The surface this binder covers is a mixed one: a face of strands carrying aromatic and charged side chains, edged by loops rich in proline, serine and acidic residues. The target is a YopX protein domain-containing protein from Hyphomicrobiales, and the binder is a nanobody, a single antibody domain that reaches its target mostly through three loops (CDRs). The structures and the outcomes alike are computed, so every change in binding below is a prediction that nobody has measured.

Target sequence: MKYYVSFQQFDKSIGRPIDNPSSSDFETDELGMLPAVGDYVHLEPLKDRDSPRYSGRVKSRLFTYYDDTRCGINIVVEENDDDKWGEVIKE
Starting binder sequence: QVQLQESGGGLVQAGSSLRLACAATGSISSDSTMGWYRQAPGKQRGMVAIIESDGTAYYADSVKGRFTISRDNAKNTVYLQMNSLKPEDTATYYCHARNYYLRDGIPMGTSYWGQGTQVTVSS

In silico complex, binder last:
Amino acid sequence: MKYYVSFQQFDKSIGRPIDNPSSSDFETDELGMLPAVGDYVHLEPLKDRDSPRYSGRVKSRLFTYYDDTRCGINIVVEENDDDKWGEVIKE
Amino acid sequence: QVQLQESGGGLVQAGSSLRLACAATGSISSDSTMGWYRQAPGKQRGMVAIIESDGTAYYADSVKGRFTISRDNAKNTVYLQMNSLKPEDTATYYCHARNYYLRDGIPMGTSYWGQGTQVTVSS
Repeated sequence: MKYYVSFQQFDKSIGRPIDNPSSSDFETDELGMLPAVGDYVHLEPLKDRDSPRYSGRVKSRLFTYYDDTRCGINIVVEENDDDKWGEVIKE
Repeated sequence: QVQLQESGGGLVQAGSSLRLACAATGSISSDSTMGWYRQAPGKQRGMVAIIESDGTAYYADSVKGRFTISRDNAKNTVYLQMNSLKPEDTATYYCHARNYYLRDGIPMGTSYWGQGTQVTVSS
């Protein structure tokens, strides 16, 4: 099974997921590398050192099984005012 | 593979207008999504406006009614018309493009950023 992974962000102004501009889509054979719902994540731009990261928590994961060899995974992340970053990382 | 060039930033008084432009060159796809994001010091980069290839536009609540995004698909250029500028709009404004391609028949996106243009609004 090959997984085709996309990160989106939940935008509160629009009230739905939009593309996450701090990340690009990628493929992997390994599910264990992906964050789970509730995990805190930093999404870093891969090619642009001047672009800042997006920081949020995983809100949902959608698995789309196209066939027995291809699965799309859509991971929605969200920045929330009540996130407890001080309990997750020093700073 | 995609390069973004922003222009139109500057120092203006509150209530003034500015127009930002961003030209995309390279292997930009016809179905790309383009947009503007802004970042003030100490803040996470936030969405200002995005526009899809069909012209459908979305705005942050803080700029609705004041800012207008548009695109010229023939020139691969996106514009941000910023009216009634406030000191709170002071930020570095970044152009973003999301290029789409097929990988094993699966639609996938790659993000590209410009270097940013400074907008400073004095009271």

Residue numbers simply count along each chain, not by an antibody numbering scheme. In the starting model, the binder's long CDR3 does most of the work. Its Arg98 forms salt bridges with the target's Asp19 and Asp25, while its Ile106 and Met108 lie against the target's Tyr4. CDR2 contributes Ile50 and Tyr58, near the target's Ile14, Arg16 and Ile18. Framework residues, including Tyr37, Arg45 and Trp113, cover the loops around Pro21 and Ser51. Each trial below is compared with the parent sequence, meaning the best design so far.

Trial 1 is Ile50→Pro, in CDR2. Ile50 rests against the target's Ile18, one greasy side chain on another. If you make Ile50→Pro in this binder, predicted binding to the target goes down. Pro50 has no lasting contact with the target, and the modelled salt bridge from Arg98 to Asp19 disappears too. The likely reason is the lost hydrophobic contact with Ile18. The parent sequence stays as it was.

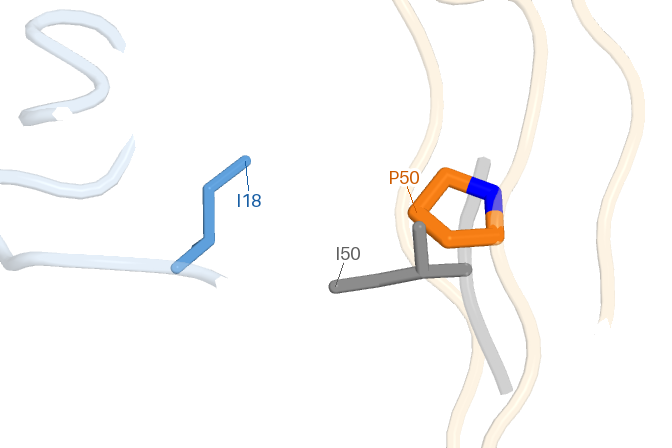
Ile50→Pro beside the target's Ile18, with the old side chain in gray, the new one in orange and the target in blue. The close-ups each come from a single predicted structure, whose polar contacts are dashed; only those that persist from model to model count as bonds in the text.

Trial 2 combines three CDR3 substitutions: Arg98→Thr, Met108→Leu and Ser111→Asn. Arg98 holds Asp19 and Asp25 by charge and bonds to the backbone of Asn20 and Ser23. Met108 touches Tyr4, Asp25 and Phe26, and Ser111 bonds to the backbone around Pro21 to Ser24. Here the trio lowers predicted binding. Asn111 keeps a similar set of bonds and Leu108 loses only Phe26, but Thr98 keeps just Asp19, without a salt bridge. Losing that positive charge is a plausible cause, though the three were never separated. The parent sequence is unchanged.

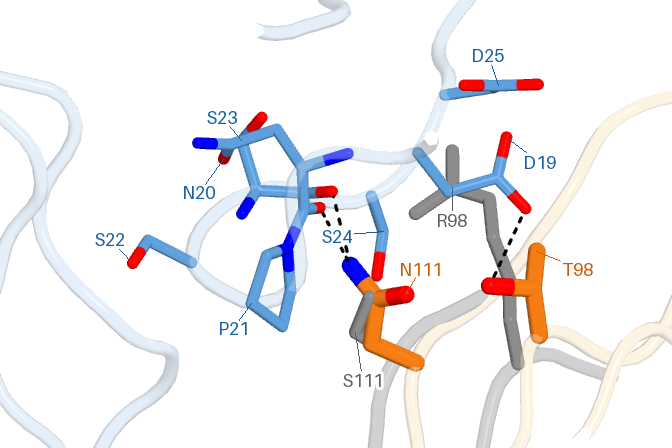
Arg98→Thr and Ser111→Asn, with target residues Asp19 to Asp25.

Trial 3 is Asp104→Phe, in CDR3. Asp104 pairs with the target's Lys2, hydrogen-bonds to Tyr4 and, through its own backbone, to Arg70, though it also sits near the like-charged Glu27. With Asp104→Phe applied, binding to the target is presumably reduced, and by a lot. The model no longer settles on a placement for the binder, so there are no new contacts to read. A large aromatic side chain may simply fit badly here. The substitution is dropped.

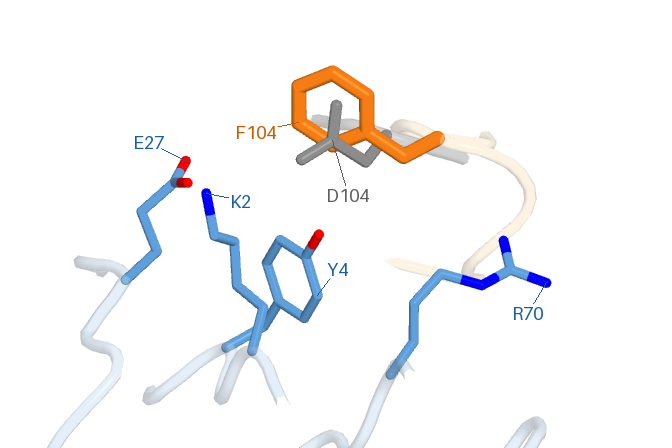
Asp104→Phe, with the target's Lys2, Tyr4, Glu27 and Arg70.

Trial 4 pairs Tyr100→Ala with Ser111→Glu, both in CDR3. Tyr100 hydrogen-bonds to the target's Asp19, and Ser111 to the backbone of Pro21 and Ser23. Tyr100→Ala plus Ser111→Glu weakens predicted binding severely. Again no dependable placement emerges. Ala cannot make the Tyr's side-chain hydrogen bond, but how much each change contributes is unknown. The parent sequence stands.

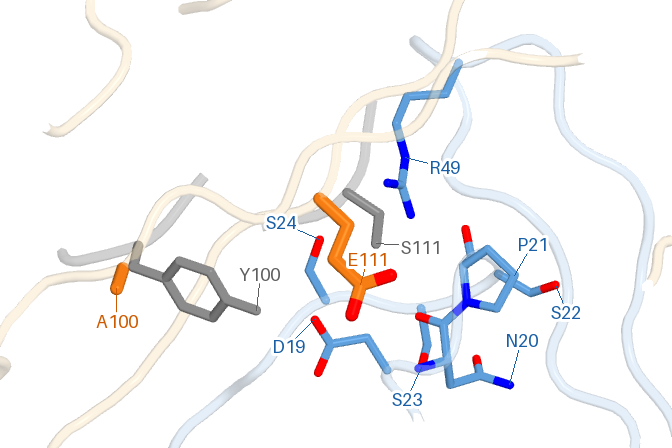
Tyr100→Ala and Ser111→Glu, with target residues Asp19 to Ser24 and Arg49.

Trial 5 is Gly109→Thr, in CDR3. Gly109 has no side chain, and its backbone hydrogen-bonds to the target's Asp25. So here's the deal with the Gly109→Thr variant: it is predicted to bind the target worse. Thr109 keeps the backbone bonds and even adds one to Asp25, while Tyr58 loses its bond to Arg16 and Tyr100 its bond to Asp19. Perhaps the added bulk disturbs a close fit. Gly109 stays.

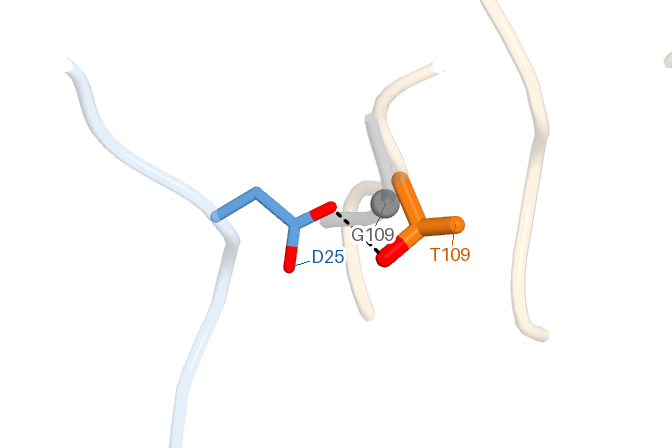
Gly109→Thr beside the target's Asp25.

Trial 6 joins Arg98→His and Ser111→Gln in CDR3. The parent residues are the Arg that pairs with Asp19 and Asp25, and the Ser that bonds to the loop backbone near Pro21. What happens to predicted binding with this pair is that it goes down, by a wide margin. The model gives no trustworthy pose. His is shorter than Arg and often uncharged, so it may hold the two acids less well, but Ser111→Gln could share the blame. Neither is kept.

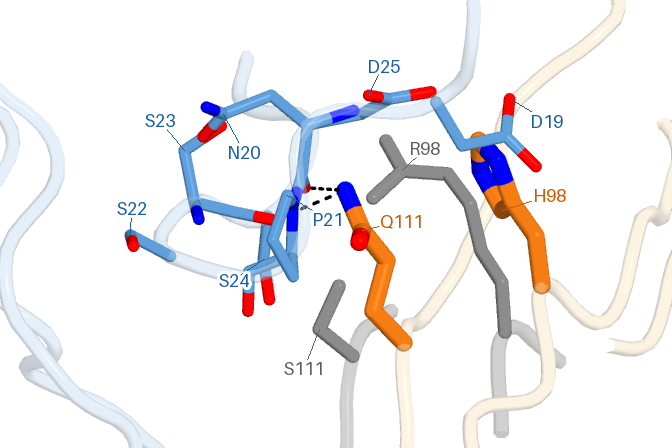
Arg98→His and Ser111→Gln, with target residues Asp19 to Asp25.

Trial 7 brings together Tyr59→Phe in CDR2 with Tyr101→Glu and Asp104→Gly in CDR3. Tyr59 grazes Ser13 and Ile14, Tyr101 grazes Asp25, and Asp104 has the contacts described in trial 3. If you make these three substitutions in this binder, predicted binding to the target stays put. Phe59 grazes the same residues, Glu101 touches nothing steadily, and Gly104 keeps only the backbone bond to Arg70. So the side-chain contacts of Asp104 look less essential than they appear, unless a partner change compensates. The parent sequence is retained.

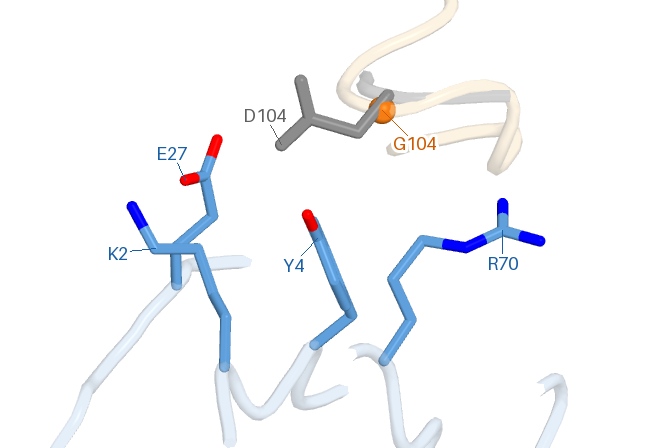
Asp104→Gly, with the target's Lys2, Tyr4, Glu27 and Arg70.

Trial 8 is Met108→Glu, in CDR3. Met108 lies against Tyr4, Asp25 and Phe26. Here Met108→Glu lowers predicted binding. The binder shifts on the target, Glu108 only grazes Tyr4, and Tyr58 loses its hydrogen bond to Arg16. A negative charge is probably a poor match for a spot beside Asp25 that also offers aromatic surface. Met108 remains.

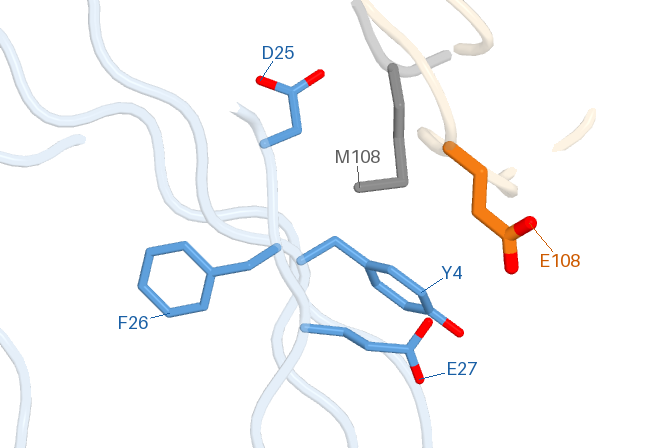
Met108→Glu, with the target's Tyr4, Asp25, Phe26 and Glu27.

Trial 9 is Pro107→Arg, in CDR3. Pro107 only skims the target's Asp25. With Pro107→Arg applied, binding to the target is presumably enhanced. Arg107 also only skims Asp25, so the contacts don't explain the gain; a positive charge near an acidic residue may help a little. The substitution is carried forward, and the parent sequence now has Arg107.

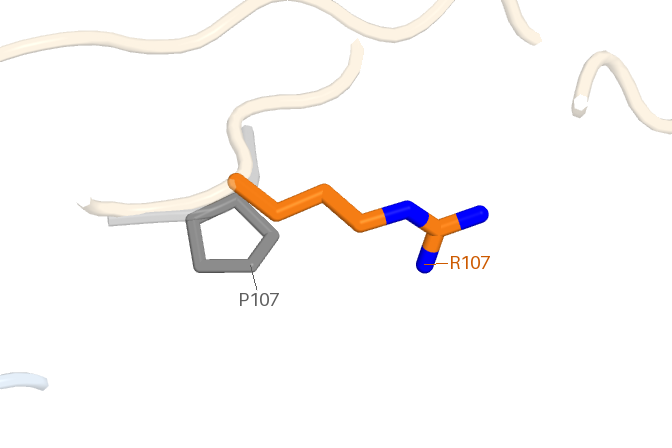
Pro107→Arg, with no target residue close enough to be drawn.

Trial 10 is Ile106→Val, in CDR3. Ile106 presses on the target's Tyr4 and Tyr66. Ile106→Val has no effect on predicted binding to speak of. Val106 touches the same two tyrosines, which fits a swap between two similar greasy side chains. It is not carried forward.

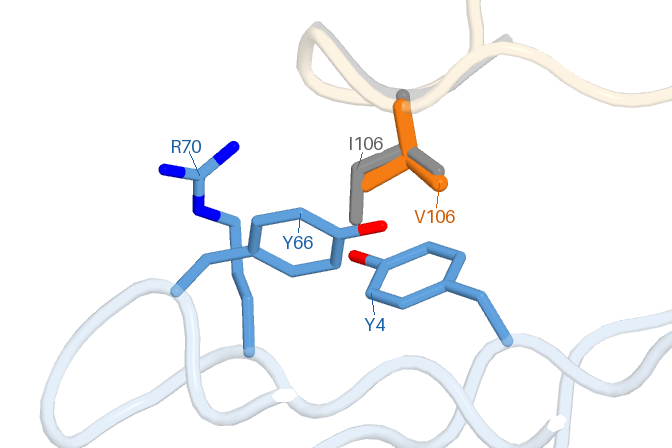
Ile106→Val, with the target's Tyr4, Tyr66 and Arg70.

Trial 11 combines Arg98→Lys, Tyr101→Ile and Thr110→Glu, all in CDR3. Arg98 has its salt bridges to Asp19 and Asp25, while Tyr101 and Thr110 merely brush Asp25 and Ser24. So here's the deal with the triple variant: it is predicted to bind the target worse. Lys98 still lies on Asp19 and reaches the backbone of Asn20 and Ser23, but the salt bridges are gone. Lys carries the same charge, yet seems a weaker substitute for Arg, with the caveat that three residues changed. The parent sequence holds.

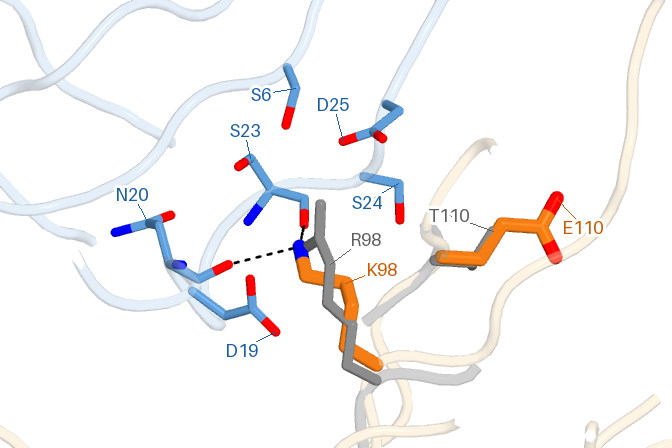
Arg98→Lys and Thr110→Glu, with the target's Ser6, Asp19, Asn20, Ser23, Ser24 and Asp25.

Trial 12 pairs Gly105→Glu with Ser111→Tyr in CDR3. Gly105 just brushes the target's Arg70, and Ser111 bonds to the backbone of Pro21 and Ser23. What happens to predicted binding with this pair is that it goes up. Glu105 forms a salt bridge with Arg70, and Tyr111 spreads over Pro21, Ser22, Ser23 and Asp48. Opposite charges and a broad aromatic surface both make sense here, but the gain can't be divided between them. Both join the parent sequence.

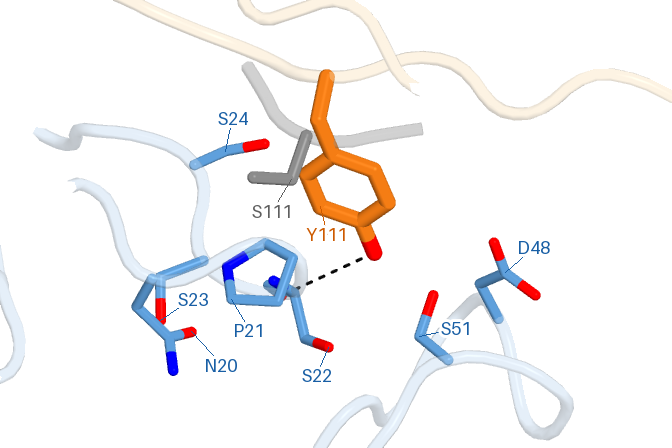
Ser111→Tyr, with target residues Asn20 to Ser24, Asp48 and Ser51.

Trial 13 is Glu52→Tyr, in CDR2. Glu52 grazes the target's Arg16. If you make Glu52→Tyr in this binder, predicted binding to the target stays put. Tyr52 has no steady contact, though Tyr100 regains its bond to Asp19. Little was touching at this position, so little is lost. The parent sequence keeps Glu52.

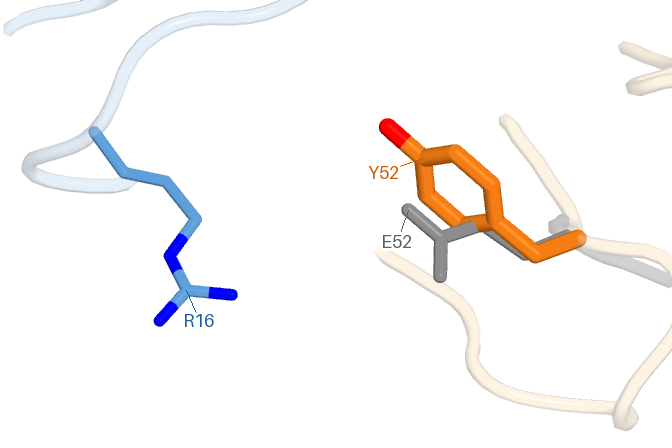
Glu52→Tyr beside the target's Arg16.

Trial 14 puts Glu52→Tyr in CDR2 together with Arg103→Tyr and Thr110→Glu in CDR3. Glu52 grazes Arg16, Thr110 hydrogen-bonds to Ser24, and Arg103 pairs with Glu27 while sitting near the like-charged Lys2. Here the trio raises predicted binding. Tyr103 lies on Tyr4 and Glu27 and hydrogen-bonds to Glu27, and Glu110 rests on Ser24. Removing the repulsion from Lys2 may help, but no single change can claim the credit. All three enter the parent sequence.

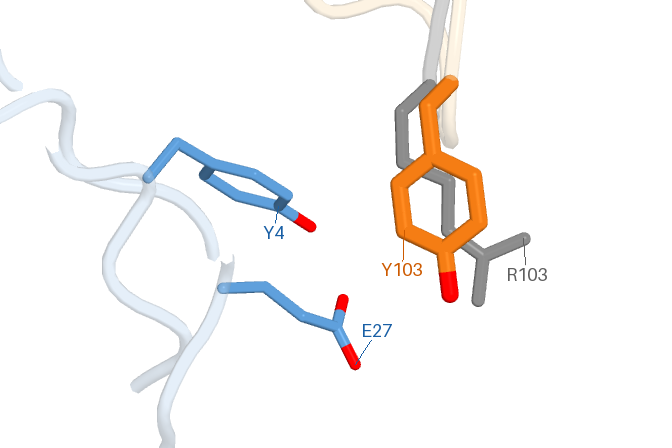
Arg103→Tyr, with the target's Tyr4 and Glu27.

Trial 15 combines Asp104→Met, Ile106→Pro and Tyr111→Leu in CDR3. Asp104 bonds to Tyr4 and Arg70, Ile106 lies on Tyr4, Tyr66 and Arg70, and Tyr111 covers Pro21 to Ser24. With all three applied, binding to the target is presumably reduced, and heavily. The binder moves, Pro106 loses the target, Met104 barely reaches Tyr66 and Arg70, and Leu111 lands on Asp19 instead. Much greasy and aromatic contact is lost at once, so no one change can be blamed. None is kept.

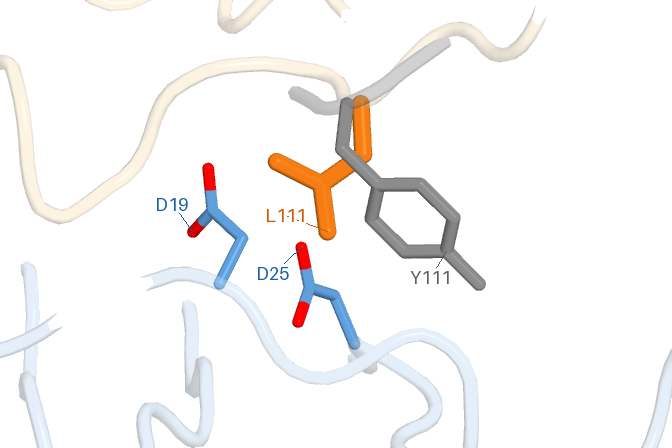
Tyr111→Leu, with the old binder laid onto the new pose, beside the target's Asp19 and Asp25.

Trial 16 pairs Tyr58→Leu in CDR2 with Gly109→Leu in CDR3. Tyr58 lies on Ile14 and Arg16 and hydrogen-bonds to Arg16; Gly109 bonds to Asp25 through its backbone. Tyr58→Leu plus Gly109→Leu weakens predicted binding drastically. No reliable pose remains. Leu cannot make Tyr's hydrogen bond, and it adds bulk where Gly had none; either could matter. The parent sequence is unchanged.

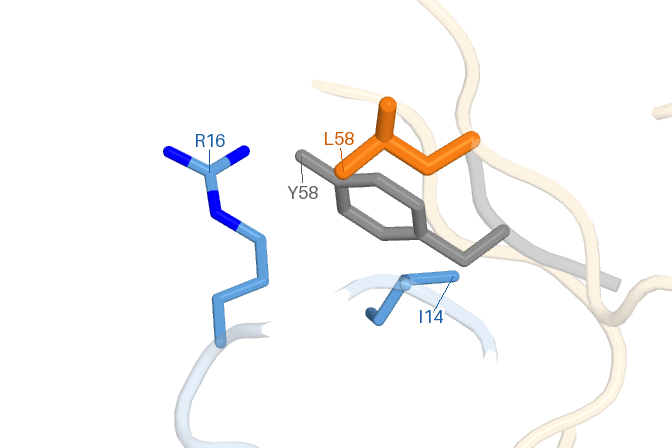
Tyr58→Leu, with the target's Ile14 and Arg16.

Trial 17 joins Ile50→Leu and Tyr52→Arg in CDR2 with Tyr111→Lys in CDR3. Ile50 sits on Ile18, Tyr52 skims Arg16 and Ile18, and Tyr111 covers Pro21 to Ser24. So here's the deal with this variant: it is predicted to bind the target far worse. The binder shifts, Leu50 and Arg52 have no steady contact, and Lys111 bonds to the backbone of Phe7 instead. Lys probably can't replace the aromatic cover of Tyr111, though the other two changes may contribute. All are dropped.

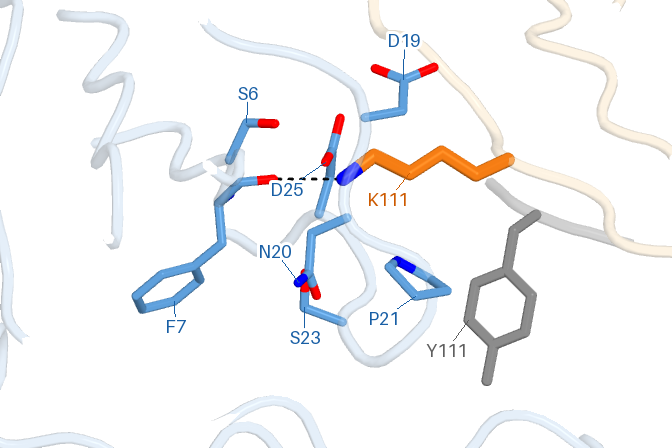
Tyr111→Lys, with the target's Ser6, Phe7, Asp19, Asn20, Pro21, Ser23 and Asp25.

Trial 18 combines Glu105→Gly, Ile106→Val and Tyr111→Asn in CDR3. Glu105 pairs with Arg70, Ile106 lies on Tyr4, Tyr66 and Arg70, and Tyr111 covers the Pro21 to Ser24 stretch. What happens to predicted binding with these three is that it goes down. Gly105 only grazes Arg70, Val106 keeps the two tyrosines, and Asn111 bonds to the loop backbone but touches less of its surface. The lost salt bridge and the lost aromatic ring are both reasonable suspects. The parent sequence stays.

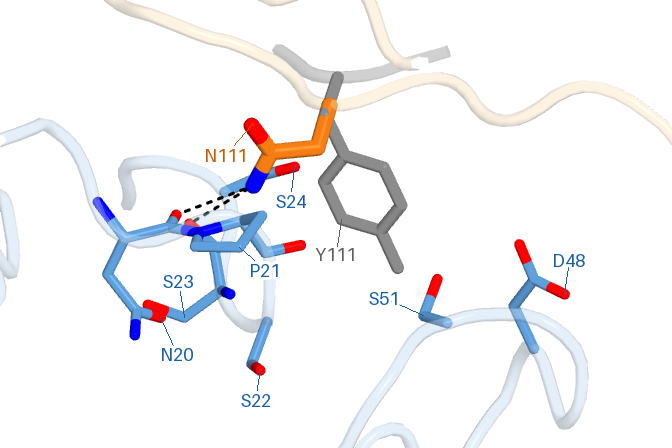
Tyr111→Asn, with target residues Asn20 to Ser24, Asp48 and Ser51.

Trial 19 puts Tyr58→Gln in CDR2 with Glu105→Tyr and Gly109→His in CDR3. Tyr58 holds Ile14 and Arg16, Glu105 pairs with Arg70, and Gly109 bonds to Asp25 through its backbone. If you make these three substitutions in this binder, predicted binding to the target goes down sharply. The model finds no convincing pose. Tyr105 can't supply the negative charge that faces Arg70, but the other two changes may matter as much. None is adopted.

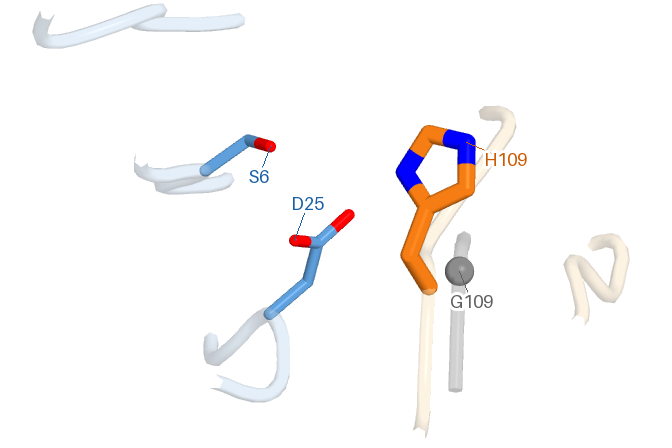
Gly109→His, with the target's Ser6 and Asp25.

The best design overall is therefore the one from trial 14, carrying Glu52→Tyr, Arg103→Tyr, Gly105→Glu, Pro107→Arg, Thr110→Glu and Ser111→Tyr. It is predicted to bind far better than the starting binder.

Final binder sequence: QVQLQESGGGLVQAGSSLRLACAATGSISSDSTMGWYRQAPGKQRGMVAIIYSDGTAYYADSVKGRFTISRDNAKNTVYLQMNSLKPEDTATYYCHARNYYLYDEIRMGEYYWGQGTQVTVSS

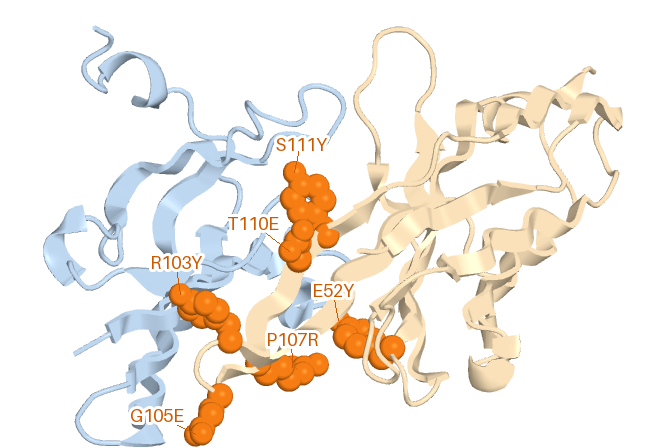
The whole final complex, with the target in pale blue, the binder in pale orange and the side chains that differ from the start as orange spheres.

So what does this target want from a binder? The predictions favor a CDR3 that matches charge with charge and lays greasy or aromatic surface on the rest. At position 98 they favor Arg, facing Asp19 and Asp25: Thr, His and Lys all came out worse, though always alongside other changes. At 105 they favor Glu, facing Arg70, and at 111 Tyr, spread over Pro21 to Ser24, with the caveat that these two arrived together. Position 106 wants a greasy side chain against Tyr4 and Tyr66, and Ile or Val will do. Position 108 suits Met, and an acid there is predicted to hurt.

Gly109 is best left alone, since Thr by itself costs predicted binding and the larger Leu and His appear only in variants that fail badly. In CDR2, keep Ile50 against Ile18 and, more tentatively, Tyr58 against Ile14 and Arg16. Position 104 is subtler: Gly was tolerated in company, but Phe alone was very damaging, so avoid bulk there before worrying about the lost charge. Finally, Arg107 is favored for reasons the contacts don't show, while the benefits of Tyr103 and Glu110 can't be told apart.